# Shaping a minibinder against a Rotaria MD-2-related protein

The binder covers a mixed surface on an MD-2-related lipid-recognition domain-containing protein from Rotaria. Strands and loops present a hydrophobic patch of tryptophan, isoleucine, valine and proline, bordered by charged side chains and a stretch of accessible backbone.

Target sequence: MISYLFMILISLAAVKGQYKFENCGTASDVIQLTHLEINPHPMKIPSSVIFSLHVDASADVISPIKTEFKLSKATWIGNIQVPCTDGVGSCTYDDWCVFCKTCSCPILAGKQIMNMPMEVSTSVPTGEYSVEIRLTSKTGQKGCVKITKIKVEK

Starting binder, 80 residues: QQEEAEKAVEAFLRAVKDFPVRSFEAYQLNGIYVFYAVFEKEEENGKKKKAVFAFYNPKENAIFIEDSEDFYYFPLKKQQ

Folding the sequences together gives this model.
Amino acid sequence: MISYLFMILISLAAVKGQYKFENCGTASDVIQLTHLEINPHPMKIPSSVIFSLHVDASADVISPIKTEFKLSKATWIGNIQVPCTDGVGSCTYDDWCVFCKTCSCPILAGKQIMNMPMEVSTSVPTGEYSVEIRLTSKTGQKGCVKITKIKVEK
Amino acid sequence: QQEEAEKAVEAFLRAVKDFPVRSFEAYQLNGIYVFYAVFEKEEENGKKKKAVFAFYNPKENAIFIEDSEDFYYFPLKKQQ
């Protein structure tokens, strides 16, 4: 016996607490995120995590591509930006294509999947994080992606 | 003159004096002084790093460390 109400409740519970993404630039930005997978999520420390970024690029994006991470942690006084320390936190990189060694570069026009690996060590405070990833090519092509409700657990 | 800021740093340093602080950064948000601190401890399997947030509330003269099982509570420091 399977009730329609039971199936609805299971579906709602499965969606609750999941990470979310949005594009934080303008509609004219060359790089637009269309889908995101984070595996595994929640992140149990220590873990190796893959961010699978599915983007639509309206033109080829040629390196160097300046990459700015703004990492924030939810705390009892609000969201606190995590500073860049030893390559962890709100760090800036000169080139996405050097940072993401597993990504195809240049970022060709059309639908692209960028698999960004990340190691999350036991040194990382547990809790809920958000990250903003801002990309700027040398010719001024842009992308901005914001990911929220990222969970880091023991 | 920011005697309040000096008190916040002093309170933080006293709260963590027995821990091997490698580095910290400090700033203020909504009247609370925030410290992001990285500790480095020698263990059998090499060095281990841990990062924590510490919060000093000047109105209470108290420090709180979030998300650290080893530092959830620090003694209230009495200033003369």
């Amino acid at each position: 016996m399977i009730s329609y109400l039971f199936m609805i409740l299971i579906s709602l519970a499965a969606v609750k607490g999941q990470y979310k993404f949005e594009n934080c630039g303008t509609a004219s930005d060359v790089i637009q995120l269309t889908h995101l997978e984070i595996n595994p999520h929640p992140m149990k420390i220590p873990s190796s995590v893959i961010f699978s970024l599915h983007v639509d690029a309206s033109a080829d994006v040629i390196s160097p591509i300046k990459t700015e991470f703004k990492l924030s942690k939810a705390t009892w006084i609000g969201n606190i930006q995590v500073p860049c320390t030893d390559g962890v936190g709100s760090c800036t990189y000169d080139d996405w294509c050097v940072f993401c060694k597993t990504c195809s570069c240049p970022i060709l026009a059309g639908k692209q999947i960028m698999n960004m690996p990340m190691e999350v060590s036991t040194s990382v405070p547990t809790g809920e994080y958000s990250v903003e990833i801002r990309l700027t090519s040398k010719t001024g092509q842009k992308g901005c992606v914001k990911i929220t409700k990222i969970k880091v657990e023991k | 003159q920011q005697e309040e800021a000096e008190k916040a740093v002093e309170a933080f340093l006293r709260a963590v004096k027995d821990f091997p602080v490698r580095s910290f950064e400090a700033y203020q948000l909504n009247g609370i002084y925030v410290f992001y601190a990285v500790f480095e401890k020698e263990e059998e399997n090499g060095k281990k790093k841990k990062a924590v947030f510490a919060f000093y509330n000047p109105k209470e003269n108290a420090i709180f460390i979030e998300d650290s099982e080893d530092f959830y509570y620090f003694p209230l420091k009495k200033q003369q």

At the start, the binder's first three strands lie against the target's hydrophobic residues from Trp76 to Pro83. Around them, the binder forms salt bridges to target Lys73, Asp86 and Lys154, and a backbone hydrogen bond to target Ser123.

Each variant is built on the best design so far and compared with it, and substitutions always refer to the binder. All structures and binding effects here are computed, and would need confirming by experiment.

## The loop facing target Lys154

Ser68→Asp, in a binder loop, is predicted to improve binding. The serine has no lasting contact, whereas the aspartate forms a salt bridge with target Lys154 and a hydrogen bond to the backbone of target Thr126, resting against both. A carboxylate suits this pairing of a positive charge and a backbone donor, which probably outweighs small contact losses elsewhere. Asp68 is carried forward.

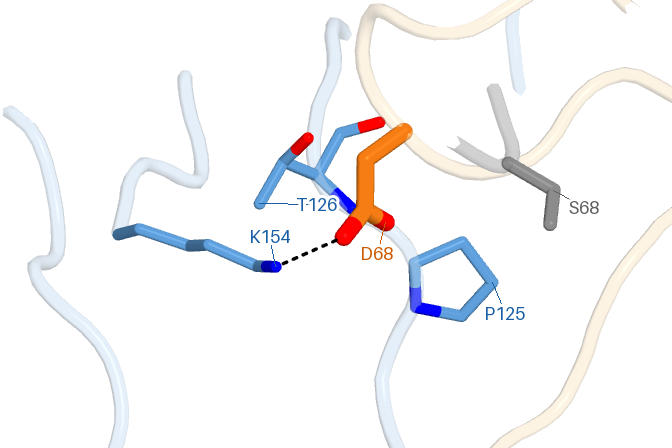
Ser68→Asp near target Pro125, Thr126 and Lys154, with the old binder laid onto the new pose, the old side chain gray, the new one orange and target residues blue. In every panel, a dashed line is a polar contact in that particular model; the discussion ignores those that don't recur across predictions.

## The face of the sheet

Phe53→Gly, in the third strand, comes out far behind in the prediction. The phenylalanine lies against target Lys73, Thr75 and Ile80, and without it the binder cannot be placed reliably. Glycine probably leaves a hollow in the interface and may also loosen the strand. Phe53 stays.

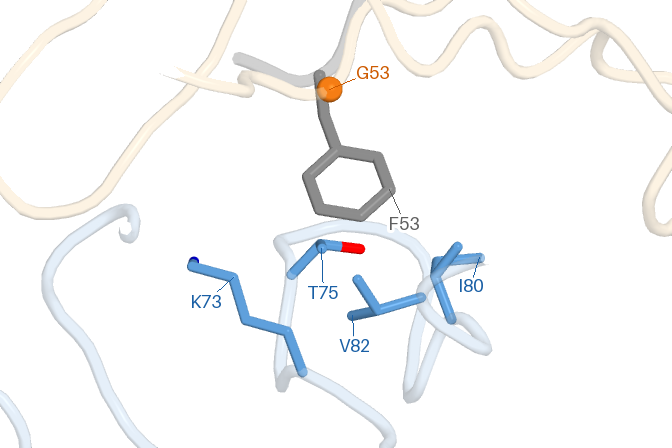
Phe53→Gly, laid onto the earlier design's pose, with target Lys73, Thr75, Ile80 and Val82.

Val38→Leu, in the second strand, leaves predicted binding about the same. Valine only grazes target Thr85, and the longer leucine merely brushes Thr85 and Asp86. Extra hydrocarbon seems to offer little beside these polar residues, and Val38 is retained.

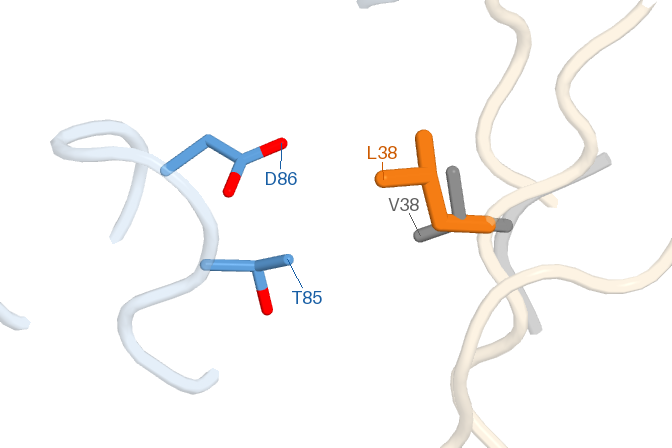
Val38→Leu beside target Thr85 and Asp86.

On the fourth strand, Phe64→Tyr comes out about level in the prediction. Either ring rests on target Trp76, suggesting that the added hydroxyl contributes little. Binder Phe53 picks up a contact with target Val82 without evident benefit, so Phe64 remains.

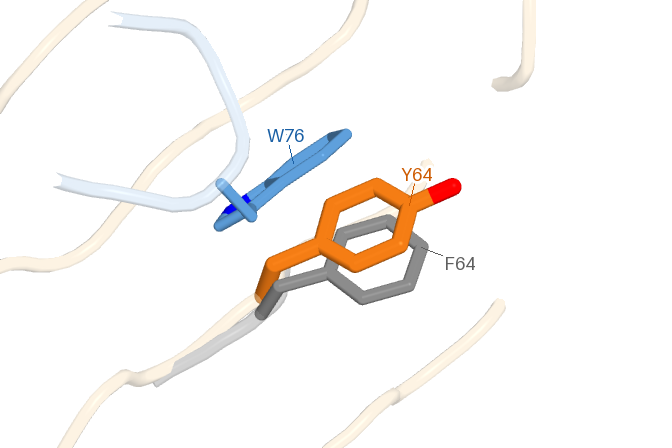
Phe64→Tyr beside target Trp76.

Glu25→Gly, in the first strand, brings a predicted loss. Glutamate lies against target Pro83, while glycine makes no stable contact, and binder Lys50 also loses touch with target Ser123. Even a charged side chain has carbons that can cover a proline ring, and removing them may explain the loss. The glycine is discarded.

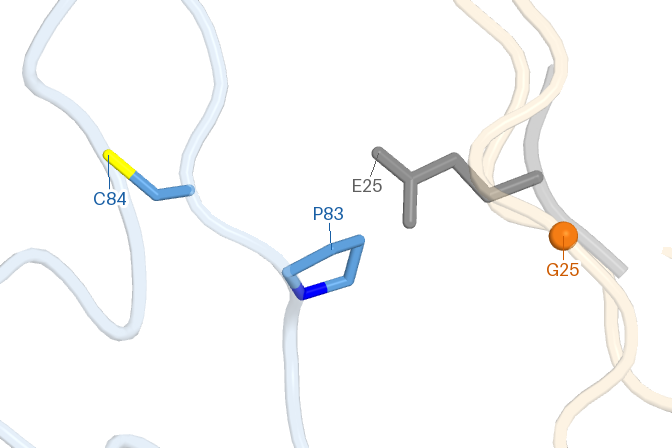
Glu25→Gly near target Pro83 and Cys84.

## The acidic edge of the binder

Glu66→Asp + Asp68→Ser is predicted to impair binding severely. Glu66, in the fourth strand, forms a salt bridge with target Lys73 and touches Thr75, while Asp68 holds target Thr126 and Lys154. With one shortened and the other returned to serine, no dependable complex emerges. Weakening both attachments may be too much, although this variant cannot apportion the effect. Neither substitution is kept.

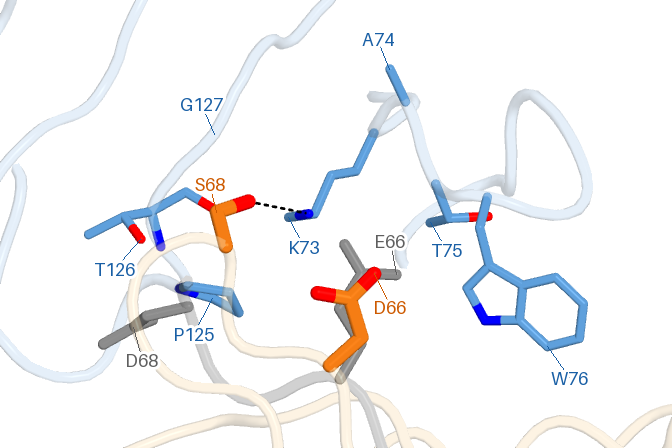
Glu66→Asp + Asp68→Ser with target Lys73 through Trp76 and Pro125 through Gly127.

Glu66→Asp alone comes out behind in the prediction. Aspartate keeps the charge but is one carbon shorter, and it scarcely reaches target Lys73, giving up the salt bridge and the contact with target Thr75. A new bridge from binder Glu69 to target Lys154 does not compensate. Reach appears to matter, so Glu66 stays. The larger loss in the paired variant suggests that removing Asp68 adds to the damage.

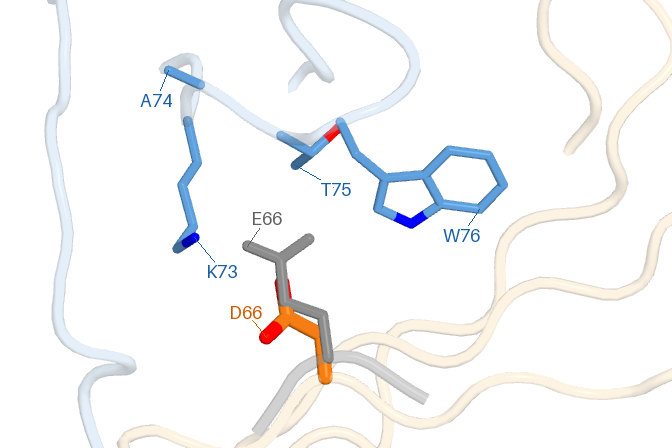
Glu66→Asp with target Lys73, Ala74, Thr75 and Trp76.

Glu69→Lys reverses a loop charge and is predicted to impair binding. Glutamate only skims target Thr126 and lysine finds no regular partner, while binder Lys50 slips off target Ser123. The direct contacts explain little, but a positive charge may be unfavorable near target Lys154. Glu69 is retained.

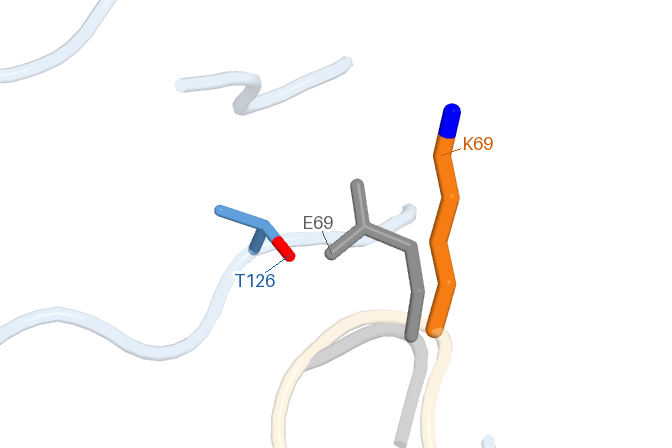
Glu69→Lys near target Thr126.

## The first strand

Tyr27→Met yields a predicted gain. Tyrosine contacts target Ile80 and hydrogen-bonds to the backbone of target Gln81. Methionine gives up that bond but touches both Ile80 and Pro83 on the target, while binder Leu29 gains contact with target Gly78. A flexible, nonpolar chain may follow this surface better than a rigid ring. Met27 joins Asp68 in the best design so far.

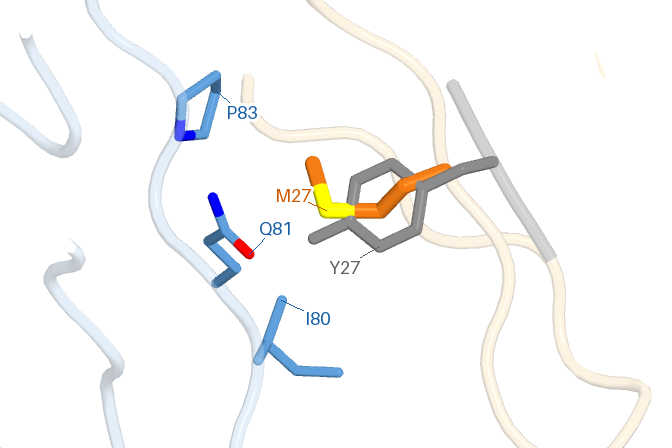
Tyr27→Met with target Ile80, Gln81 and Pro83.

## The third strand beside target Ser123

Lys50→Thr produces a large predicted loss. Lysine lies along target Ser123, which threonine hardly touches. The backbone hydrogen bond between binder Ala51 and that serine also disappears, as does the packing of binder Asp68 against target Thr126. The short, branched side chain may shift how this strand meets the target, and it is not adopted.

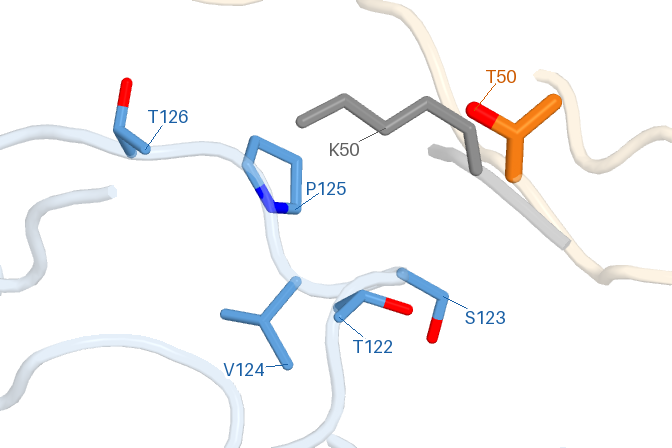
Lys50→Thr beside target Thr122 through Thr126.

With Lys50→Tyr, the design comes out far behind in the prediction. Tyrosine also makes only glancing contact with target Ser123. Binder Lys49 gains a backbone hydrogen bond to that serine and binder Phe71 meets target Trp76, so the contacts do not fully explain the size of the loss. Both replacements suggest that lysine's slender chain, or perhaps its charge, suits this position. Lys50 stays.

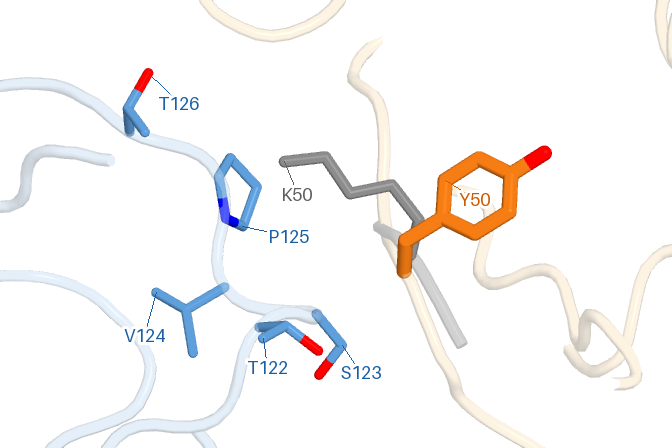
Lys50→Tyr beside target Thr122 through Thr126.

## The target's hydrophobic patch

Val34→Met + Tyr36→Ile, both in the second strand, is predicted to impair binding greatly. Valine originally meets target Ile80, and tyrosine covers target Val82 and Pro83. The variant has no trustworthy bound arrangement. Because both replacements are hydrophobic, shape is the likely problem, though neither can be singled out. Both are dropped.

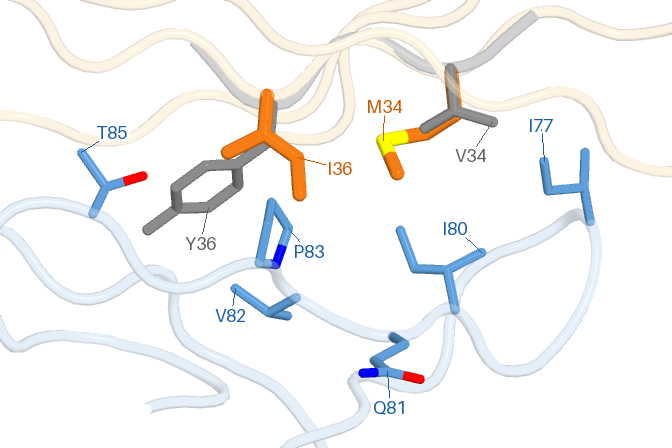
Val34→Met + Tyr36→Ile with target Ile77, Ile80 through Pro83, and Thr85.

For Phe55→Lys, in the third strand, the result is a large predicted loss. The ring spans target Thr75, Trp76 and Ile77, whereas with lysine the binder's placement becomes uncertain. Replacing a broad nonpolar face with a charge probably sacrifices packing and makes this spot costly to bury. Phe55 remains.

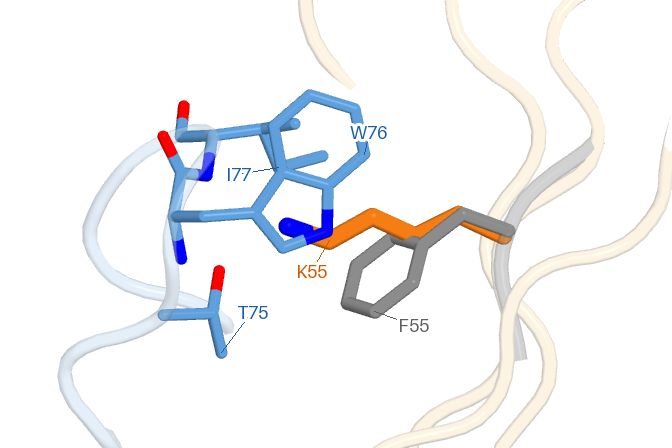
Phe55→Lys, laid onto the earlier design's pose, with target Thr75, Trp76 and Ile77.

## Around the rim of the interface

Glu25→His + Ala51→Asn, in the first and third strands, comes out ahead in the prediction. Histidine preserves the contact with target Pro83 and adds a hydrogen bond to target Thr85. Asparagine keeps alanine's backbone bond to target Ser123 and its contact with target Pro125, and now also packs against the serine.

Elsewhere, binder Lys50 gains a hydrogen bond to the backbone of target Thr122, while binder Met27 and Leu29 lose contact with target Ile80 and Gly78, respectively. The added polar contacts may account for the gain, but neither substitution is tested alone. Both are carried forward.

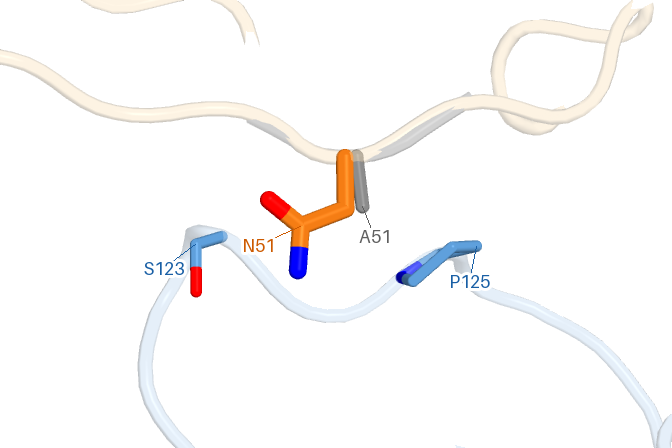
Ala51→Asn beside target Ser123 and Pro125.

Leu29→His + Phe71→Leu, in the first and fifth strands, is predicted to improve binding. Histidine retains leucine's contact with target Ile77 and extends to target Ile80. Leu71 settles against target Trp76, where phenylalanine has no consistent contact. Binder His25 also gains a hydrogen bond to the backbone of target Cys84, and binder Phe53 gains contact with target Thr75 and Val82, although binder Lys50 loses its bond to target Thr122 and binder Phe55 leaves target Ile80. The pair may seat the sheet more snugly, with the share of each unknown. Both are kept.

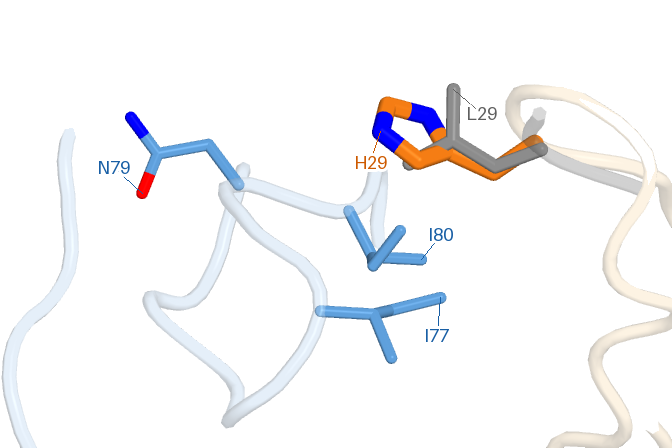
Leu29→His with target Ile77, Asn79 and Ile80.

Lys47→Leu, in the third strand, makes no appreciable difference to predicted binding. Neither side chain holds a contact with the target, which probably explains why exchanging a charge for hydrocarbon matters so little. Lys47 stays.

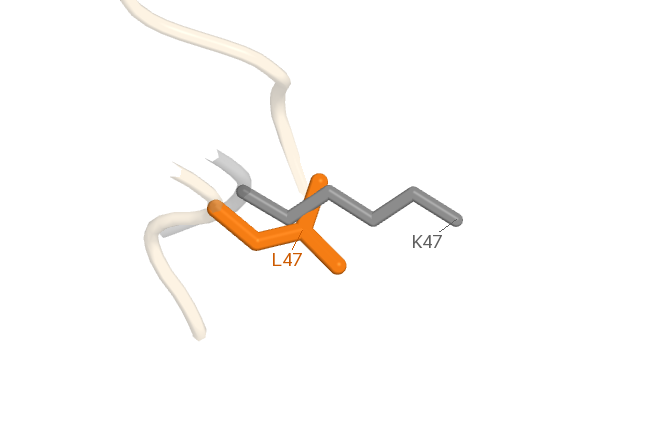
Lys47→Leu, with no target residue close enough to be drawn.

## The interface as a whole

The best design overall carries Glu25→His + Tyr27→Met + Leu29→His + Ala51→Asn + Ser68→Asp + Phe71→Leu. It comes out far ahead of the start in the prediction, with a confidently modelled interface.

Its sequence: QQEEAEKAVEAFLRAVKDFPVRSFHAMQHNGIYVFYAVFEKEEENGKKKKNVFAFYNPKENAIFIEDDEDLYYFPLKKQQ

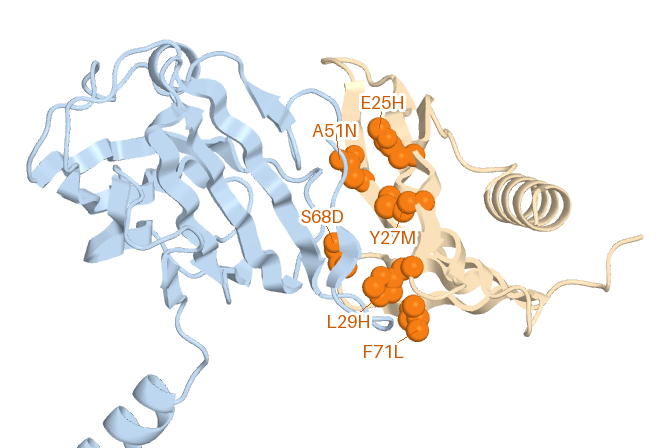
The whole final complex, with the target pale blue, the binder pale orange and side chains that differ from the start as orange spheres.

The predictions favor a closely fitted hydrophobic center. Aromatic rings at binder positions 53 and 55 cover target Thr75, Trp76, Ile77, Ile80 and Val82, supported by binder Val34 and Tyr36, a flexible methionine at 27, and either phenylalanine or tyrosine at 64. Binder His25 with Asn51, and His29 with Leu71, are favored as pairs.

Around that center, they favor charged side chains with enough reach: binder Glu66 for target Lys73, binder Asp68 for target Lys154 and Thr126, and binder Lys50 beside the backbone pairing with target Ser123. Binder Arg22 and Lys49 bridge to target Asp86, though no variant tests them.

In the binder, the predictions argue against glycine at 25 or 53, lysine at 55 or 69, a shorter acid at 66, threonine or tyrosine at 50, and methionine at 34 combined with isoleucine at 36. Leucine at 38 or 47, where the target is nearly or wholly out of reach, offers no predicted gain.